Mutations in a minibinder against the putative methyltransferase YsgA

The target is the putative tRNA/rRNA methyltransferase YsgA from Bacillota, possibly a single domain of it.

Target sequence: MKITSLTNAKVKQWSKYKEKKYREIDKKFLIEGEHLLQEAHKEGLIECVISVEENTSWDMYEHYEITSDIMKKLSSSVSGSNIMALCHYSEQKETYGKKIIILDDVQDPGNLGTIIRSALSFGYDSIILSKGCADVYNEKVIRSTQGACFHIPVFRKDLQEVLTDFKQQGIAVYGTALKNAIDLQELKVKTPYAFVFGNEGQGVSQGILNRCDKLVKIEMETFESLNVAVAAGICMYTCNH

Starting binder sequence: GLTAEERFEARVKAFAAKLKAHADEQFDEMEREDPNMGPEERKRFLNRREYAMNDDELRDLARGMVAALGL

Folding the sequences together gives this model.
Amino acid sequence: MKITSLTNAKVKQWSKYKEKKYREIDKKFLIEGEHLLQEAHKEGLIECVISVEENTSWDMYEHYEITSDIMKKLSSSVSGSNIMALCHYSEQKETYGKKIIILDDVQDPGNLGTIIRSALSFGYDSIILSKGCADVYNEKVIRSTQGACFHIPVFRKDLQEVLTDFKQQGIAVYGTALKNAIDLQELKVKTPYAFVFGNEGQGVSQGILNRCDKLVKIEMETFESLNVAVAAGICMYTCNH
Amino acid sequence: GLTAEERFEARVKAFAAKLKAHADEQFDEMEREDPNMGPEERKRFLNRREYAMNDDELRDLARGMVAALGL
Repeated sequence: MKITSLTNAKVKQWSKYKEKKYREIDKKFLIEGEHLLQEAHKEGLIECVISVEENTSWDMYEHYEITSDIMKKLSSSVSGSNIMALCHYSEQKETYGKKIIILDDVQDPGNLGTIIRSALSFGYDSIILSKGCADVYNEKVIRSTQGACFHIPVFRKDLQEVLTDFKQQGIAVYGTALKNAIDLQELKVKTPYAFVFGNEGQGVSQGILNRCDKLVKIEMETFESLNVAVAAGICMYTCNH
Repeated sequence: GLTAEERFEARVKAFAAKLKAHADEQFDEMEREDPNMGPEERKRFLNRREYAMNDDELRDLARGMVAALGL
């Protein structure tokens, strides 16, 4: 189907997904570029394909041919893309597994992307994001993960509710902190467990720290603040080794 | 001899190899824990292996860890 008008209802609908509010209402998001389409396809997330020119690689999907002007309106990339897809949010059962990462207001897409890819690499089962974290369905976050966010369960939750559930299920929760904390090297873990990492500037909120089973600290050689993605890597490596 | 920067990068390279070996071990363990994966589960597992950090990403993480811990 061809669409040539910027005022077409489909174009208006798709352009709303630049905003988190509308993504959350419809449980849909946009992706750009062949690589991300391939990754979303592997997970069965694609609803339809949107391209500037005729595309035969994706003819198993309903697709819309649009003008370059419409693509410019929809695209978030600087260099422009000639292909996009509308995707559904992943339907995931709320099962967290044995090794869990909890993020309390991690806001930088790069840090979030690195943590997601580290969790995949080091055998972690799921990631839980607080409401203040960068939105995993935001295009910058999706790009920073290189599509990895489609391949590990990522849940967006109220962390107080999560901690209540974990206490009831016997899932140990280890918060990262500088004060009143044991050295990470002294921590003995038993699955299932979760690590909590916090905001780039403020760390884990006190309300969350108060509910952790233990607080852990990373002994460092320098006075400089530790990047949250590096802290997560250290914890994931240390506790599996 | 090597400069301080060159010695630091050599330690980073060595530690990145340890991270890769650790990641590979985690995948081997996950595969052993579910030897009877269905086709859908195996497809998702293979996708996870494909999305493991590449050598450059492991090196960048290792650099941060070596700097922070004095490894």

Every structure and binding outcome described here is a computed prediction, and none has been measured.

Design 1. Binding is examined for the R48M, M53Q variant, and the predicted result is a loss relative to the running best, here the starting binder. In the binder's second helix, M48 still touches target L120 and adds H151, but lacks the arginine's hydrogen bond to the target Y124 backbone. In the following loop, Q53 gives up the methionine's contacts with target R117, S118 and S121. Either loss could be responsible.

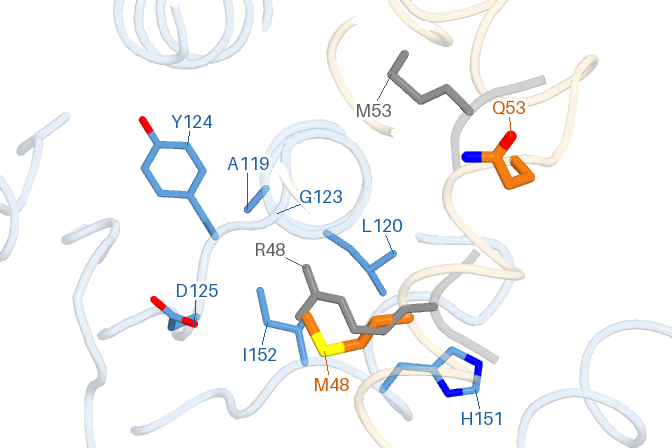
R48M and M53Q near target L120, Y124 and H151, with old side chains in gray, new ones in orange and target residues in blue. In every panel, a dashed line is a polar contact in that particular model; the text follows the consensus of the predictions, so the two can differ.

Design 2. With R48I and M65Q engineered into the binder, the target is expected to find it a far looser partner. No reliable binding arrangement emerges. Isoleucine cannot supply the side-chain hydrogen bond of R48, and glutamine puts a polar amide where M65, in the third helix, lay against target G233, I234 and Y237. The effects cannot be separated.

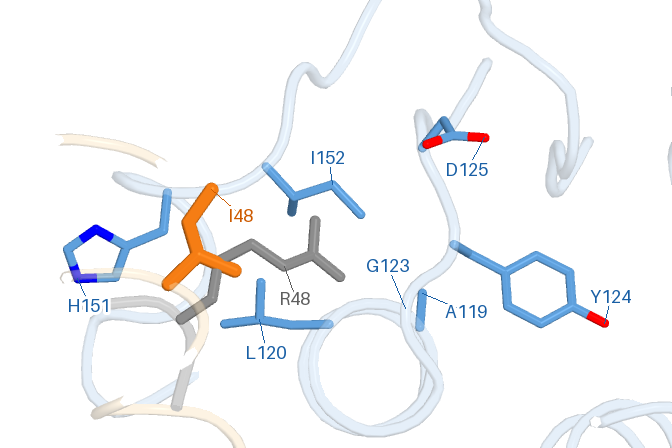
R48I with target L120, Y124 and H151.

Design 3. Predicted binding after L61P: about unchanged. The leucine, in the third helix, rests against target F122 and G233, whereas the proline only grazes target T114 and S118. Proline usually strains a helix, so this tolerance is surprising, although a new hydrogen bond from binder N47 to the target K42 backbone may help compensate. The leucine is retained.

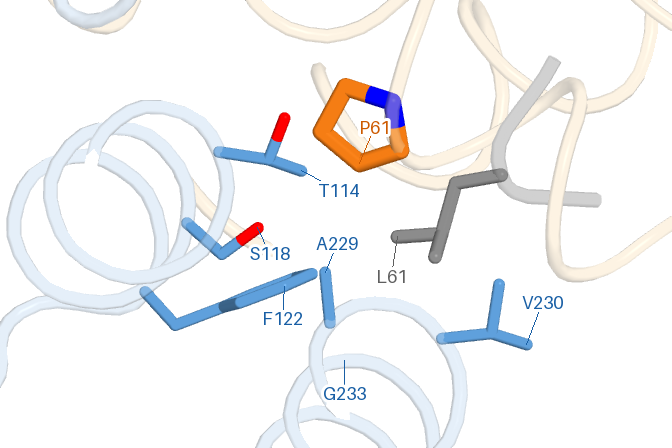
L61P with target T114, S118, F122 and G233.

Design 4. The A52S variant, set against the running best, is predicted to be a much weaker binder. The alanine sits in a loop against target S121, and with serine the complex cannot be modelled with confidence. The site may have little room for a hydroxyl, but the contacts alone do not explain so large an effect.

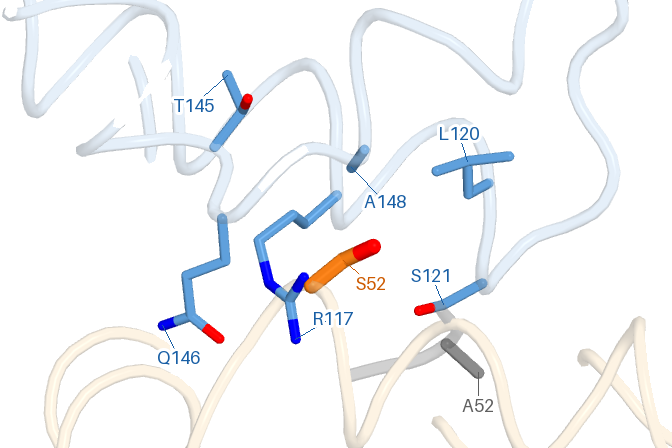
A52S laid onto the earlier design's pose, with target R117, L120 and S121.

Design 5. The pair Y51A, L58F is worth a look, because it improves predicted binding. In the second helix, A51 keeps the tyrosine's contact with target H151 but loses those with G147, A148 and E39, including a hydrogen bond to E39. In the third helix, F58 reaches target S121, where the leucine had no steady partner. Binder N47 also engages target K42. Removing bulk at one site and adding it at another may seat the binder better, but neither mutation can be credited alone. Both enter the running best.

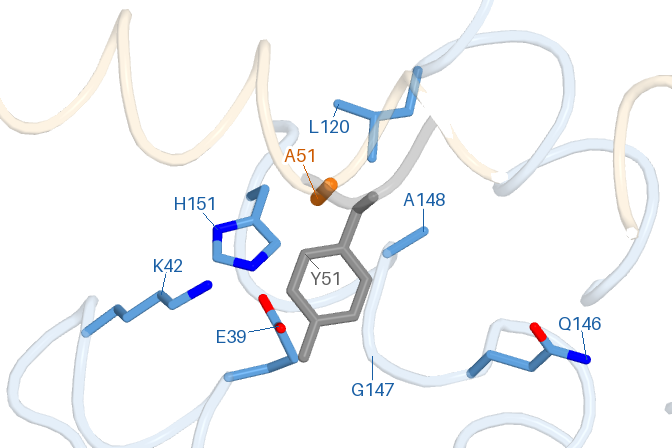
Y51A with target E39, G147, A148 and H151.

Design 6. For the L19D variant, the computed result is a large loss of binding relative to the running best. L19, in the first helix, lies against the aromatic rings of target F122 and Y237, and the aspartate variant finds no dependable placement. Burying a carboxylate on this hydrophobic patch probably costs too much in lost hydration.

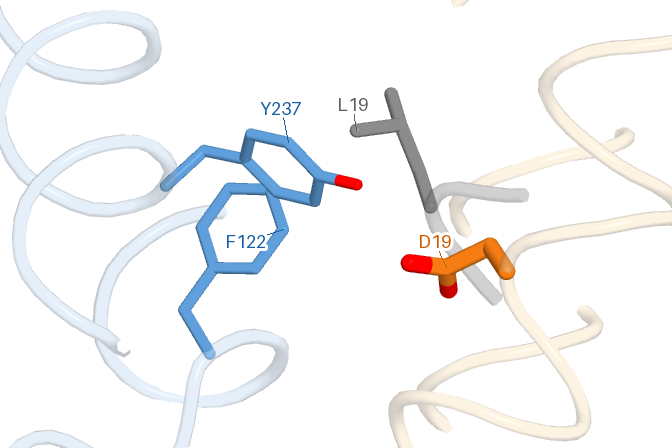
L19D with target F122 and Y237.

Design 7. If R48E is introduced, the target is predicted to find the binder a much looser partner. The arginine's contacts with target L120 and H151 and its hydrogen bond to the Y124 backbone disappear, and the binder shifts, leaving E48 against target E34. A carboxylate cannot replace arginine as a hydrogen-bond donor, which suggests that this bond helps position the binder.

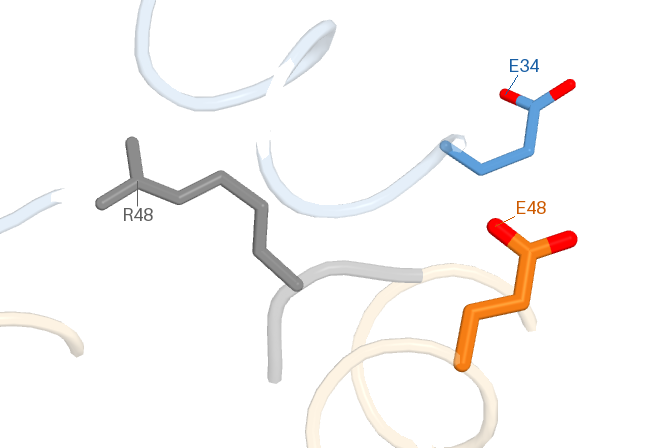
R48E with target E34, the old binder laid onto the new pose.

Design 8. Modelled binding after L69R: essentially unchanged. At the end of the third helix, arginine touches target I234 just as leucine does, presumably through the aliphatic part of its side chain. Binder D60 gains a salt bridge with target R117, without evident benefit. The running best keeps L69.

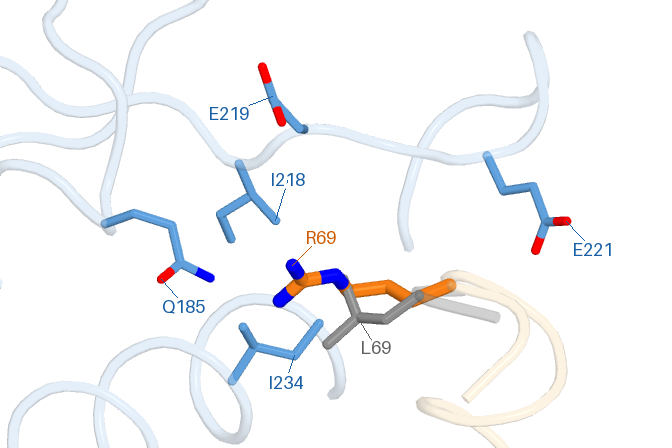
L69R with target E219, E221 and I234.

Design 9. Compared with the running best, the Q26R variant is a stronger binder in the prediction. The glutamine, in the first helix, only brushes target K99, F122 and N240, while the longer arginine lies against N240 and H241. It also brings a positive charge close to target K99, so the added contact apparently outweighs any repulsion. Q26R is carried forward.

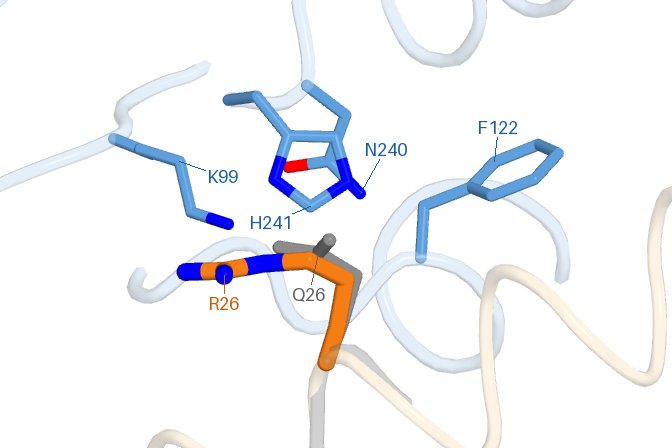
Q26R with target K99, F122, N240 and H241.

Design 10. A68Y merits attention because it impairs predicted binding. Near the binder's C-terminus, the alanine lightly touches target M220, E221, T222, L226, V230 and I234. The tyrosine makes firmer contact with L226 and V230, but binder H22 loses its hold on target F122 and N240. A larger residue here may disturb the fit of the first helix.

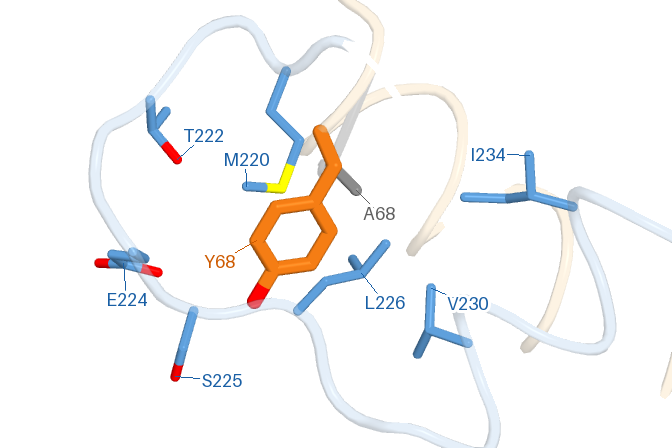
A68Y with target M220, L226, V230 and I234.

Design 11. The H22Q, L69I variant shows a predicted loss of binding relative to the running best. In the first helix, Q22 hydrogen-bonds to the backbone of target Y237 as well as N240, but loses the histidine's contact with F122. I69 still touches target I234, and binder R26 gains a salt bridge with target D125. The new polar contacts may not make up for the missing ring, although a cost from L69I cannot be excluded.

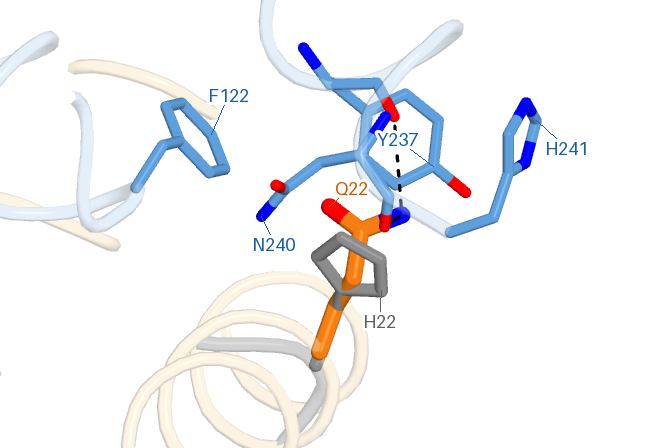
H22Q with target F122, Y237 and N240.

Design 12. Given R26N and R48Y, the binder is expected to be a looser partner for the target. N26 leaves target N240 and H241 for F122, G123 and a hydrogen bond to the S121 backbone. Y48 touches target L120, Q146 and A148 but makes no bond to Y124. The binder shifts, and its E50 loses a salt bridge with target K42. Either substitution could drive this rearrangement.

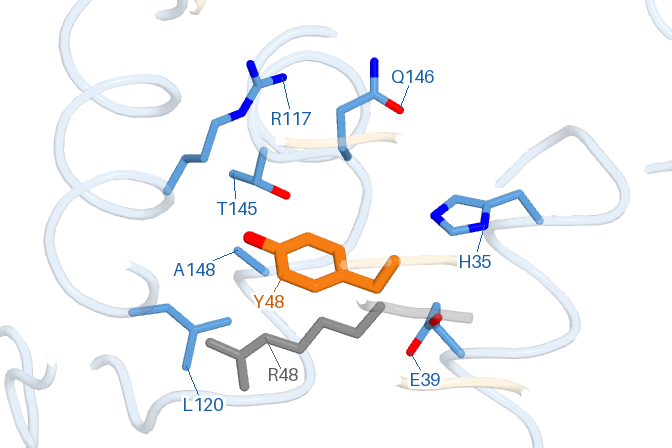
R48Y with target L120, Q146 and A148, the old binder laid onto the new pose.

Design 13. Predicted binding after R48L and A52H: greatly reduced. Of the arginine's target contacts, L48 retains only H151. The bulkier H52 leaves target L120 for R117 and hydrogen-bonds to S121, and the binder again moves. Both positions have already proved sensitive on their own, so both mutations may contribute.

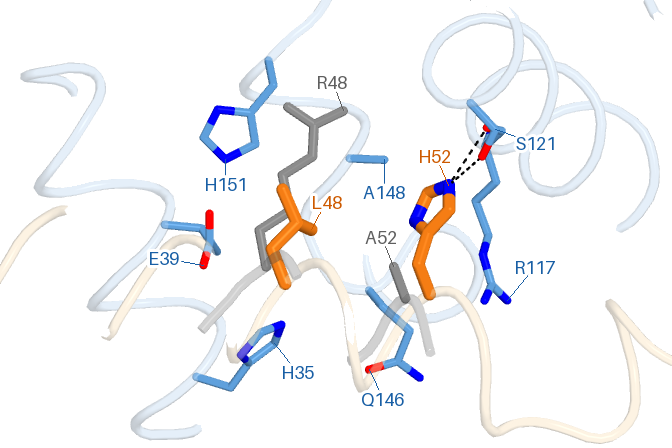
R48L and A52H with target R117, S121 and H151, the old binder laid onto the new pose.

Design 14. Set against the running best, the A4P variant is computed to bind more strongly. Neither residue makes steady contact with the target. Elsewhere, binder A23 and R26 gain contact with target F122 and R26 hydrogen-bonds to the N240 backbone, while binder F27, A52 and F58 each give up a contact. Proline often suits the first turn of a helix, so an indirect effect is plausible, but the contacts do not establish the cause. A4P joins the running best.

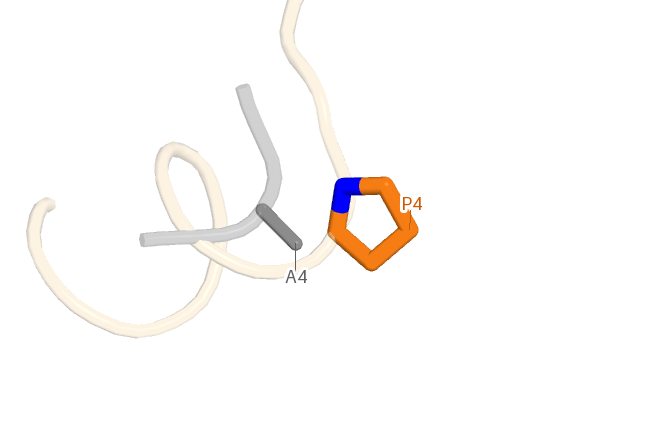
A4P, with no target residue close enough to be drawn.

Design 15. G70R is worth a look, because it weakens modelled binding. In the binder's C-terminal tail, the arginine rests against target E221, which the glycine only grazes, but forms no salt bridge. The A23 and R26 contacts gained in design 14 are lost. Glycine may allow a backbone turn at the helix end that other residues adopt less easily.

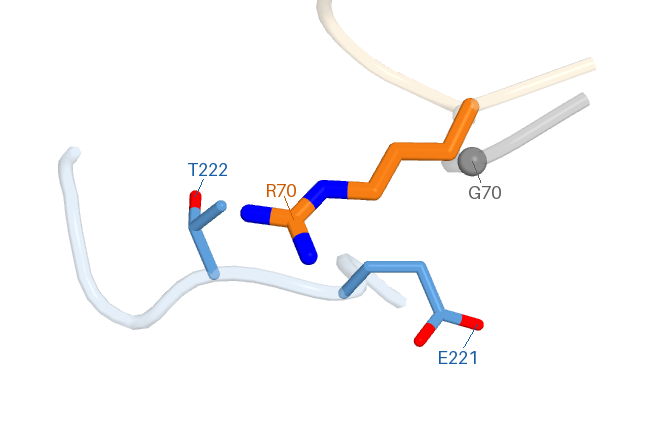
G70R with target E221 and T222.

Design 16. Binding is examined for R48L alone, and the predicted result is a large loss relative to the running best. The leucine touches target L120 and H151 but cannot hydrogen-bond to the Y124 backbone, and binder A23 and R26 lose contact with target F122. Hydrophobic contact therefore seems an inadequate substitute for the arginine's polar bond, in keeping with every other replacement at this position.

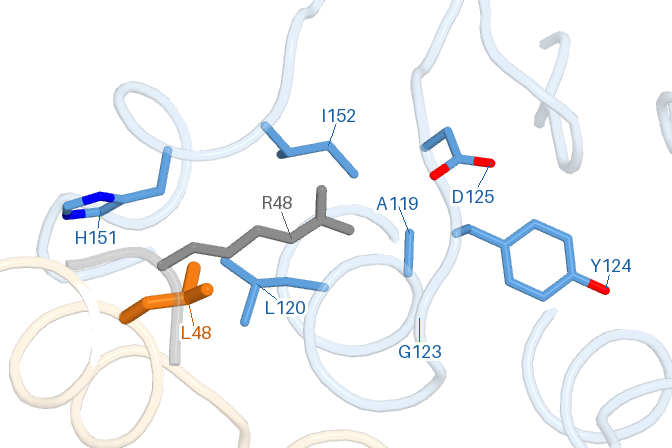
R48L with target L120, Y124 and H151.

Design 17. If M65K and L69V are introduced together, the target is expected to find the binder a looser partner. K65 keeps the methionine's contact with target I234 but loses G233 and Y237. The shorter V69 leaves I234 and only skims target E219 and E221. Both mutations reduce hydrophobic coverage of the same target helix, which is a likely shared cause.

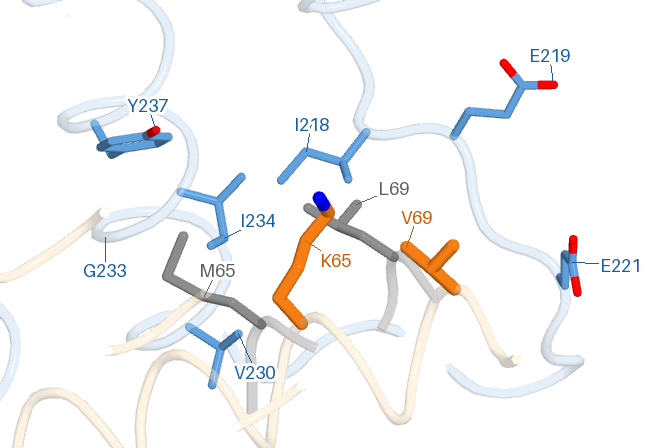
M65K and L69V with target E221, G233, I234 and Y237.

Design 18. Computed binding after A68N and G70A: reduced. N68 touches target L226 but lacks the alanine's backbone-to-backbone hydrogen bond with E221. A70, like the glycine, scarcely meets E221, and binder R26 loses its bond to the target N240 backbone. The result fits a preference for the original small residues here, without showing which matters more.

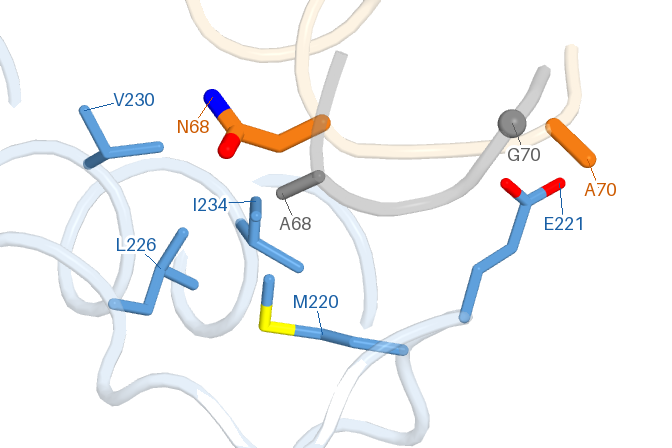
A68N and G70A with target E221, L226 and V230.

The overall best is design 14, which carries A4P, Q26R, Y51A and L58F. It is predicted to bind far better than the starting binder, and its interface is modelled with confidence.

Final binder sequence: GLTPEERFEARVKAFAAKLKAHADERFDEMEREDPNMGPEERKRFLNRREAAMNDDEFRDLARGMVAALGL

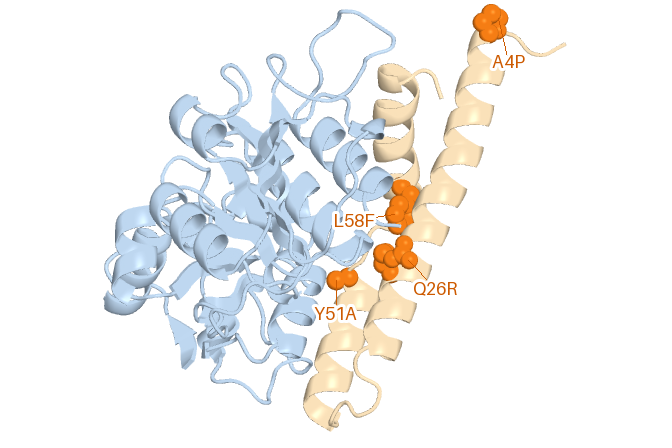
The whole final complex, with the target in pale blue, the binder in pale orange and side chains that differ from the start as orange spheres.

The predictions favor a binder that covers target F122, G233, I234 and Y237 with largely hydrophobic side chains, supplied here by F15, L19, F58, L61, M65 and L69. Charge is poorly tolerated at binder position 19, and polar replacements at 65 also fare badly, though only paired mutations test them. Position 61 accepts proline, and 69 accepts arginine.

The clearest polar preference is for binder R48, which lies against target L120 and hydrogen-bonds to the Y124 backbone. Every design that replaces it is predicted to bind more weakly. Binder H22 and a long arginine at 26 engage target N240, while E50 and E57 form salt bridges with target K42 and R117, although these bridges are not tested directly. In the binder loop facing target R117 and S121, the predictions favor keeping A52 and, less certainly, M53.

A51 and F58 are favored as a pair, as is P4 on its own, away from the interface. Larger residues at binder positions 52, 68 and 70 are best avoided, since added local contact there does not bring better predicted binding.